The target was a putative VP5 protein, possibly a single domain of it. Its binding site combined a helical segment with neighbouring strands and loops, and was approached by a nanobody (VHH).

Target sequence: MKYGIYAIFDAVSGVFTAPTIDLADSAAARNFRKMCADAGSMVNFAPADFAIYRIGDFDVETGAITPLSPVMCVLRGSDVKGDENV

Starting nanobody sequence: EVQLVESGGGLVQPGGSLRLSCAASGRTPVFYAMAWYRQAPGKGRELVAGIILSGSTKYADSVKGRFTISRDNAKNTLYLQMNSLRPEDTAVYYCAAAKLARLGYRIDDPDDFDYWGQGTLVTVSS

Residues were numbered sequentially along each chain, without an antibody scheme. In the starting model, CDR1 lay against target Asp10 and Met42, while CDR2 reached from the target loop at Val12 and Ser13 to helical Asn44 and Phe45. CDR3 paired with the target backbone at Ala18 and Gly40 and met a hydrophobic patch around target Ile8 and Met35.

Each variant was made from, and compared with, the reference: the best design up to that round. The effects on binding described here are plausible, but they and the structures were computed rather than measured.

## Round 1: K58Y

K58Y in CDR2 underperformed the starting design in silico. Binder Lys58 had hydrogen-bonded to target Asn44 and the Ala39 backbone while resting against Asn44 and Phe45. The variant could not be placed reliably, perhaps because a rigid ring cannot reproduce the reach of lysine's flexible amine.

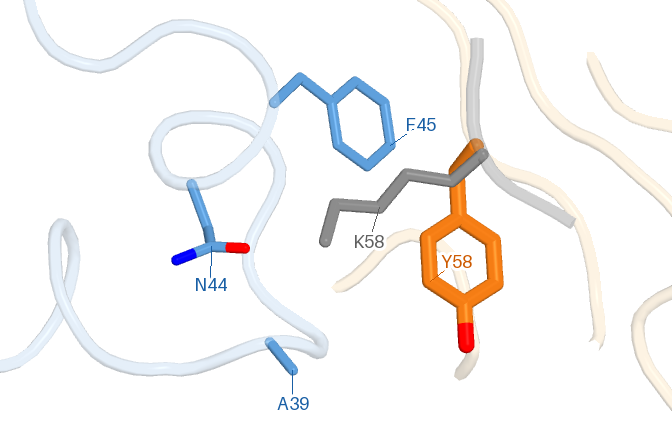
K58Y beside target Ala39, Asn44 and Phe45, with the old side chain gray, the new one orange and target residues blue. Throughout, dashed lines are the polar contacts of just the one model drawn; a bond that most other predictions lack is treated as absent in the text.

## Round 2: I107V

The CDR3 substitution I107V was predicted to be tolerated but brought no gain, so the reference stood. Like isoleucine, valine formed a main-chain hydrogen bond with target Gly40 and contacted Phe45, suggesting that isoleucine's extra carbon was dispensable.

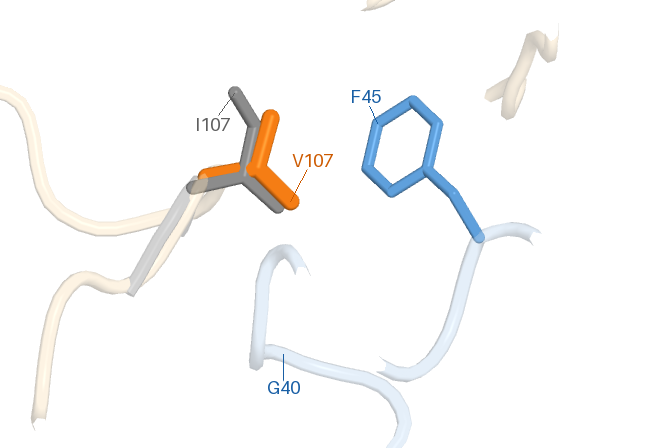
I107V with target Gly40 and Phe45.

## Round 3: S54M

With S54M in CDR2, the modelled interface deteriorated. Binder Ser54 had touched target Val12 and made a backbone hydrogen bond to Ser13. No dependable binding geometry emerged for methionine, which may have been too long to sit so near this loop.

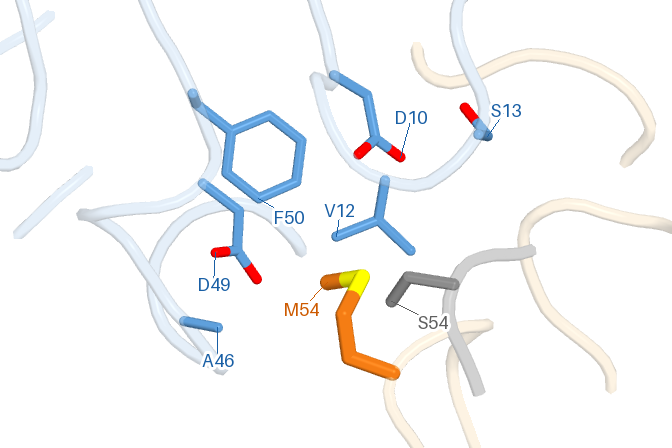
S54M with target Asp10, Val12, Ser13, Ala46, Asp49 and Phe50.

## Round 4: I52P

I52P was predicted to be damaging. Binder Ile52 in CDR2 had leaned on the ring of target Phe45, whereas the variant's placement was uncertain. Proline restricts the backbone and lacks an amide hydrogen, so it may have distorted CDR2.

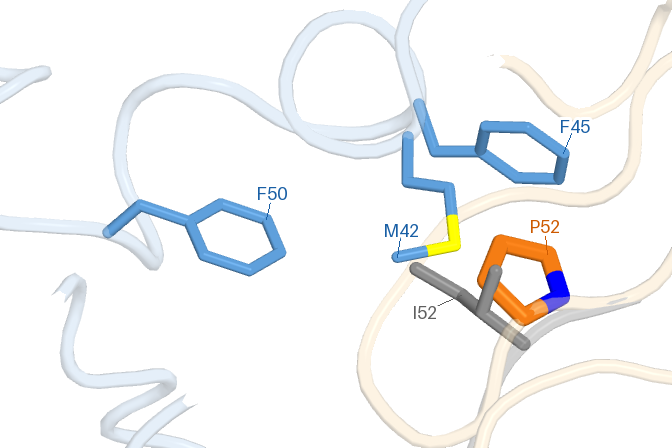
I52P laid onto the earlier design's pose, with target Met42, Phe45 and Phe50.

## Round 5: K58Q

K58Q underperformed in silico and yielded no trustworthy complex. Glutamine can donate hydrogen bonds but is shorter than lysine and uncharged. Together with K58Y, this suggested that the bonds to target Ala39 and Asn44 depended on lysine's reach or charge.

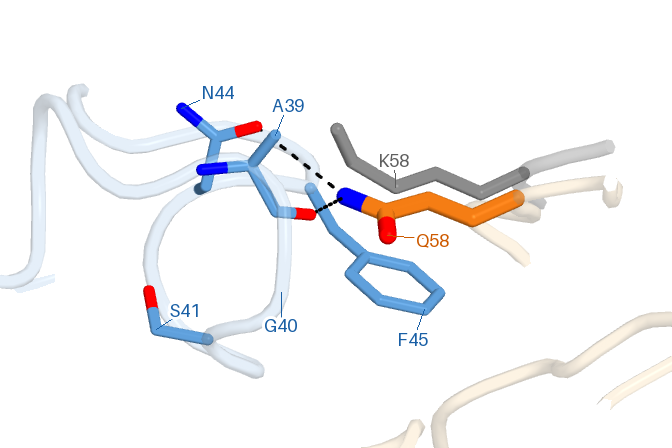
K58Q with target Ala39, Gly40, Ser41, Asn44 and Phe45.

## Round 6: Y105G

Y105G in CDR3 greatly improved the modelled interface and became the reference. Binder Tyr105 had rested against target Met42; glycine instead formed a backbone-to-backbone hydrogen bond with it. Binder Leu103 gained contact with target Ala7, and binder Ile107 with Met42, although binder Tyr32 lost its packing against target Asp10. Removing the ring probably let the loop approach closely enough for the main chains to pair.

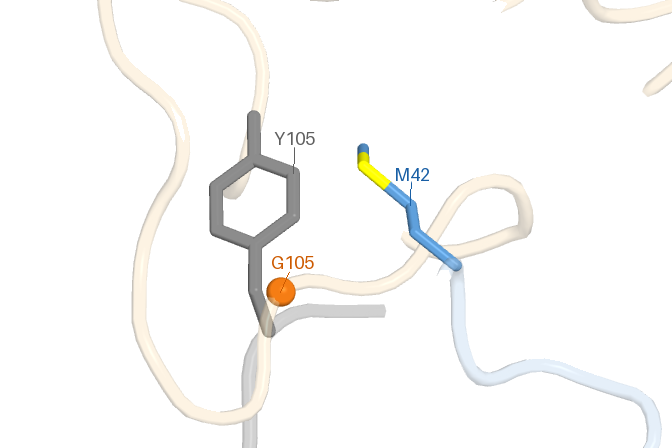
Y105G with target Met42.

## Round 7: I107L

I107L underperformed the new reference by a wide margin in silico. Binder Ile107 had bonded to the target Gly40 backbone and nestled against Met42 and Phe45, but the leucine variant had no well-defined pose. Since valine had been tolerated, albeit before Y105G, branching at the β-carbon appeared to matter more than hydrophobicity alone.

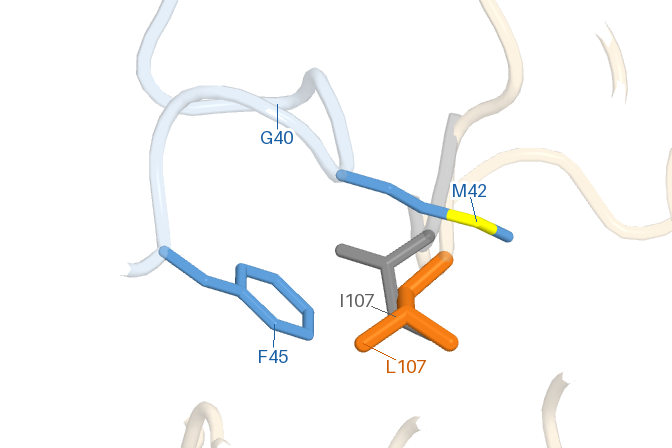
I107L with target Gly40, Met42 and Phe45.

## Round 8: L103I/I107L

The pair L103I/I107L was predicted to be severely damaging. Binder Leu103 had contacted target Ala7, Ile8 and Met35, and the variant's model was too uncertain to show what replaced this. I107L alone had been similarly harmful, so the effect of L103I could not be separated.

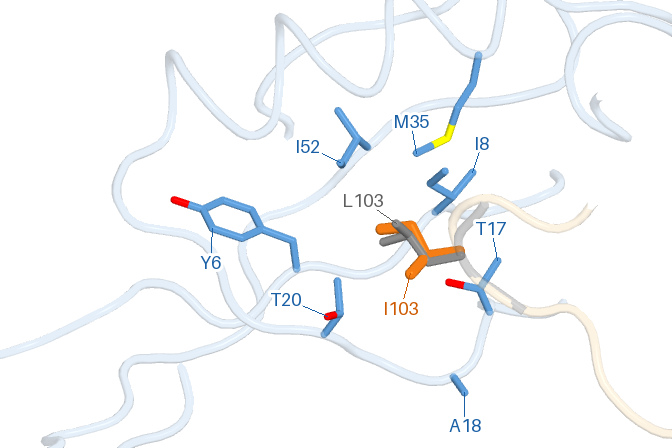
L103I with target Tyr6, Ile8, Thr17, Ala18, Thr20, Met35 and Ile52.

## Round 9: A101Q/I107L

The modelled interface deteriorated sharply with A101Q/I107L. Binder Ala101 in CDR3 had touched target Thr17 and paired with the Ala18 backbone; the variant found no convincing placement. I107L could again account for the loss, leaving the effect of glutamine unresolved.

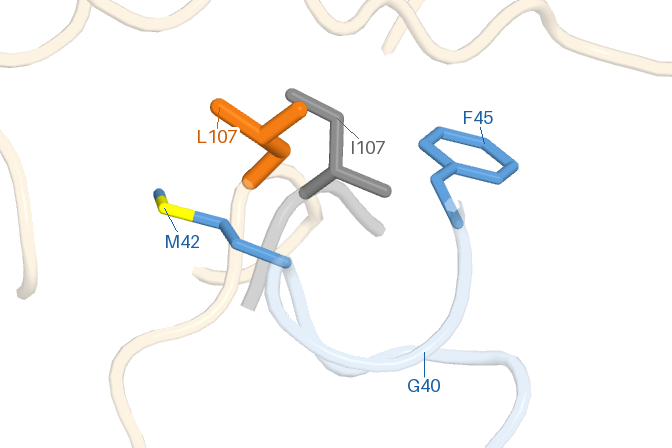
I107L in the double variant, with target Gly40, Met42 and Phe45.

## Round 10: G50W

In silico, G50W in CDR2 strongly underperformed. Binder Gly50 had only grazed target Phe45, and the tryptophan variant could not be positioned with confidence. Glycine's value probably lay in leaving room for the target's ring.

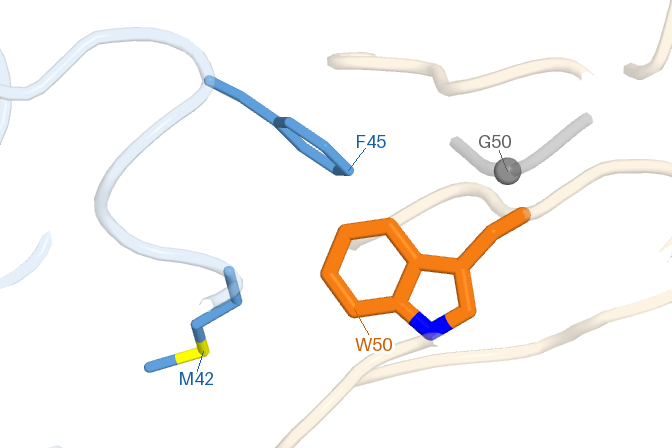
G50W with target Met42 and Phe45.

## Round 11: S56L

The CDR2 substitution S56L was predicted to be damaging. Leucine kept serine's contact with target Phe45 and added one with Ala46, so the contacts did not explain the decline.

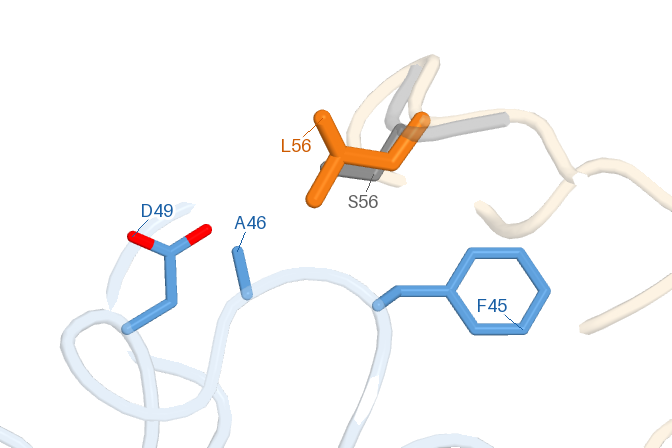
S56L with target Phe45, Ala46 and Asp49.

## Round 12: I52L/A101F

I52L/A101F outperformed the reference in silico, and both substitutions were carried forward. Binder Leu52 contacted target Met42 and Phe45, as isoleucine had. Binder Phe101 retained alanine's contact with target Thr17 and backbone bond to Ala18, and also reached Ile8, Asp10 and Phe50. The new contacts belonged to phenylalanine, but this round alone could not assign the gain to either change.

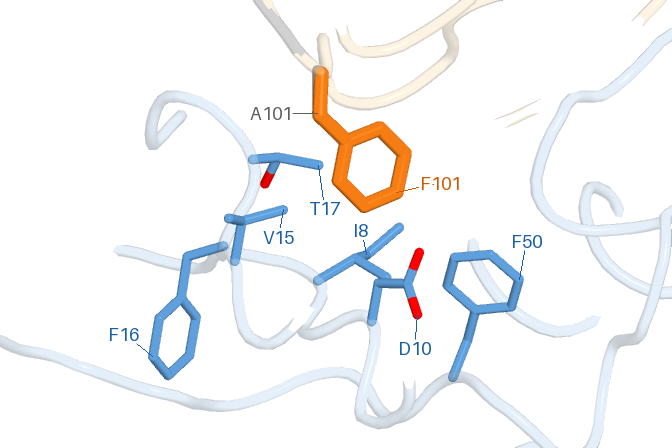
A101F with target Ile8, Asp10, Val15, Phe16, Thr17 and Phe50.

## Round 13: S54R

S54R caused the modelled interface to deteriorate markedly. Arginine preserved serine's contact with target Val12, hydrogen-bonded to its backbone and also touched Ser13. These contacts did not account for the loss, although the methionine result likewise suggested that long side chains were unsuitable here.

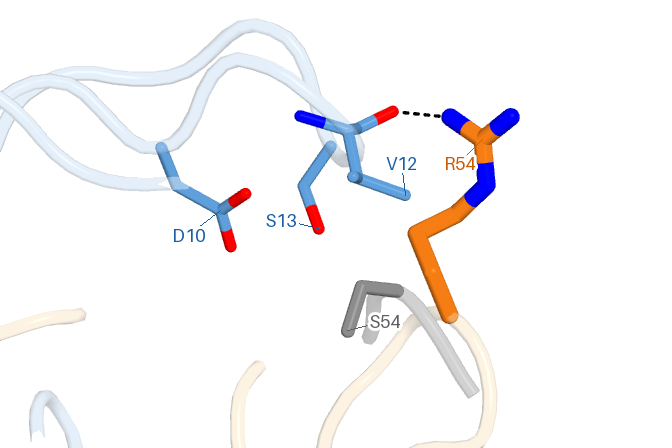
S54R with target Asp10, Val12 and Ser13.

## Round 14: Y32N

Y32N in CDR1 was predicted to be highly damaging. Binder Tyr32 had hydrogen-bonded to target Asp10 and lain against Val15 and Met42, whereas asparagine merely brushed Val15 and Phe16. Binder Phe101 also lost contact with target Ile8 and Phe50, though binder Leu103 gained target Tyr6. Asparagine was probably too short to replace either the ring or its hydroxyl.

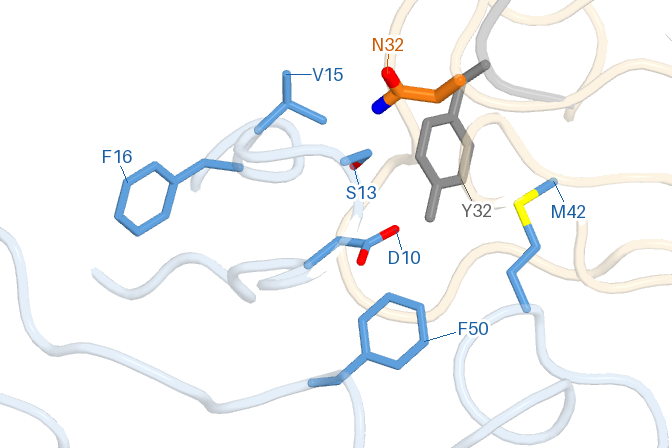
Y32N with target Asp10, Ser13, Val15, Phe16, Met42 and Phe50.

## Round 15: R102L

R102L in CDR3 left the modelled interface about as favorable as before and was not retained. Arginine had made only glancing contact with target Thr17, and leucine did the same with Thr17 and Ala18, consistent with a peripheral side chain.

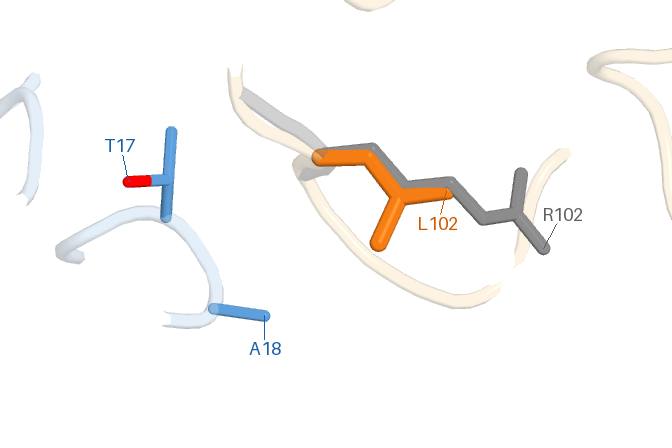
R102L with target Thr17 and Ala18.

## Round 16: F101A

The reversion F101A was predicted to be tolerated, with no clear difference, and the reference kept Phe101. Alanine gave up target Ile8, Asp10 and Phe50 but maintained the Thr17 contact and the backbone bond to Ala18. The ring therefore seemed to add little, pointing to I52L as the likelier source of the gain in round 12.

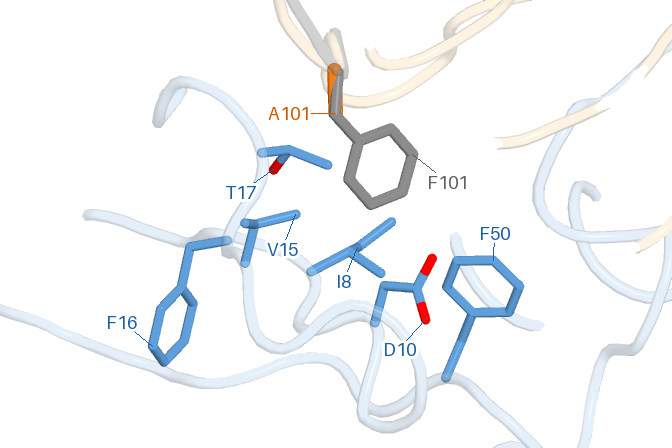
F101A with target Ile8, Asp10, Val15, Phe16, Thr17 and Phe50.

## Round 17: L103Y

With L103Y in CDR3, the modelled interface improved, and the variant became the reference. Tyrosine kept leucine's contacts with target Ile8, Thr17, Thr20 and Met35 and extended to target Ile52. The larger aromatic side chain plausibly filled this mostly hydrophobic patch more completely.

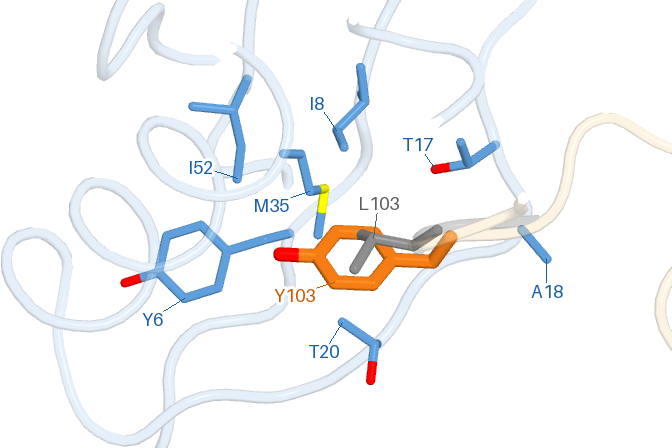
L103Y with target Tyr6, Ile8, Thr17, Ala18, Thr20, Met35 and Ile52.

## Round 18: G50K

G50K substantially underperformed in silico. Lysine pressed against target Phe45, which glycine had scarcely reached. Although binder Phe101 gained target Met42, binder Tyr32, Ala33 and Lys58 lost packing against target Asp10, Met42 and Asn44, respectively. As with tryptophan, added bulk probably disturbed the surrounding fit.

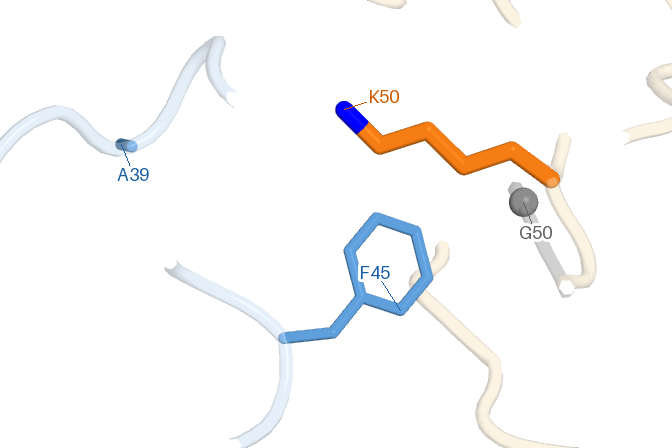
G50K with target Ala39 and Phe45.

## Round 19: Y32R

The modelled interface deteriorated greatly with Y32R. Arginine lay against target Ser13 and Val15, losing tyrosine's Met42 contact and its hydrogen bond to Asp10; despite the opposite charges, no salt bridge appeared. Binder Leu52 lost target Met42, binder Lys58 lost its bond to target Ala39, and binder Phe101 exchanged target Ile8 for Met42. Both replacements of Tyr32 thus suggested that it helped seat the wider interface.

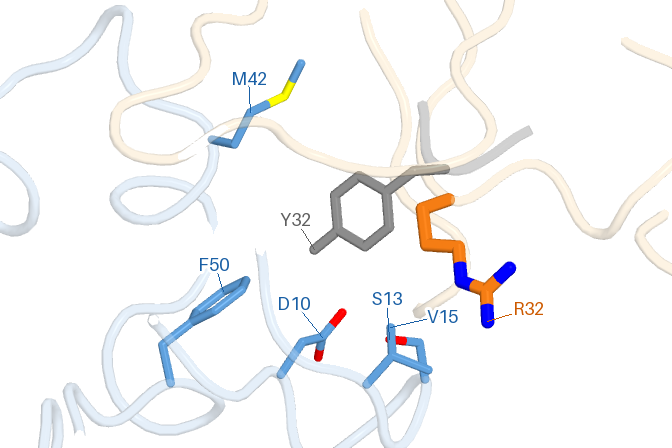
Y32R with target Asp10, Ser13, Val15, Met42 and Phe50.

## Resulting design and target preferences

The best design was that of round 17, carrying I52L/A101F/L103Y/Y105G. It far outperformed the starting nanobody in silico, and its interface was predicted with confidence.

Final sequence: EVQLVESGGGLVQPGGSLRLSCAASGRTPVFYAMAWYRQAPGKGRELVAGILLSGSTKYADSVKGRFTISRDNAKNTLYLQMNSLRPEDTAVYYCAAAKLFRYGGRIDDPDDFDYWGQGTLVTVSS

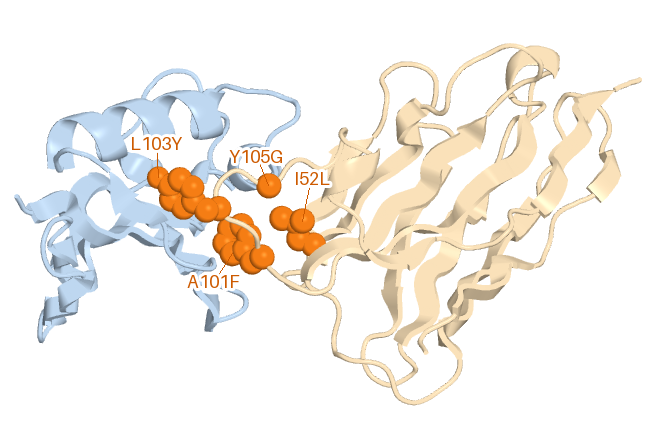
The whole final complex, with the target pale blue, the binder pale orange and side chains that differ from the start as orange spheres.

The predictions favored a CDR3 that lay close enough for main-chain pairing, with binder positions 101, 105 and 107 bonding to target Ala18, Met42 and Gly40, respectively. Glycine was strongly preferred to tyrosine at 105, and a β-branched residue suited 107, whereas 101 accepted alanine or phenylalanine and 102 arginine or leucine. Tyrosine was favored over leucine at 103, against target Ile8, Met35 and Ile52. Binder Arg106 formed a salt bridge with target Asp38 but was never varied.

In the other loops, the models favored binder Tyr32, which combined a bond to target Asp10 with hydrophobic packing; binder Leu52, against target Met42 and Phe45; and binder Lys58, which bridged target Ala39 and Asn44. Small residues suited the other CDR2 positions varied: glycine at 50 and serine at 54 and 56. The predictions argued against enlarging these three, even where that added contacts, against replacing Tyr32 or Lys58, and against proline at 52 or leucine at 107.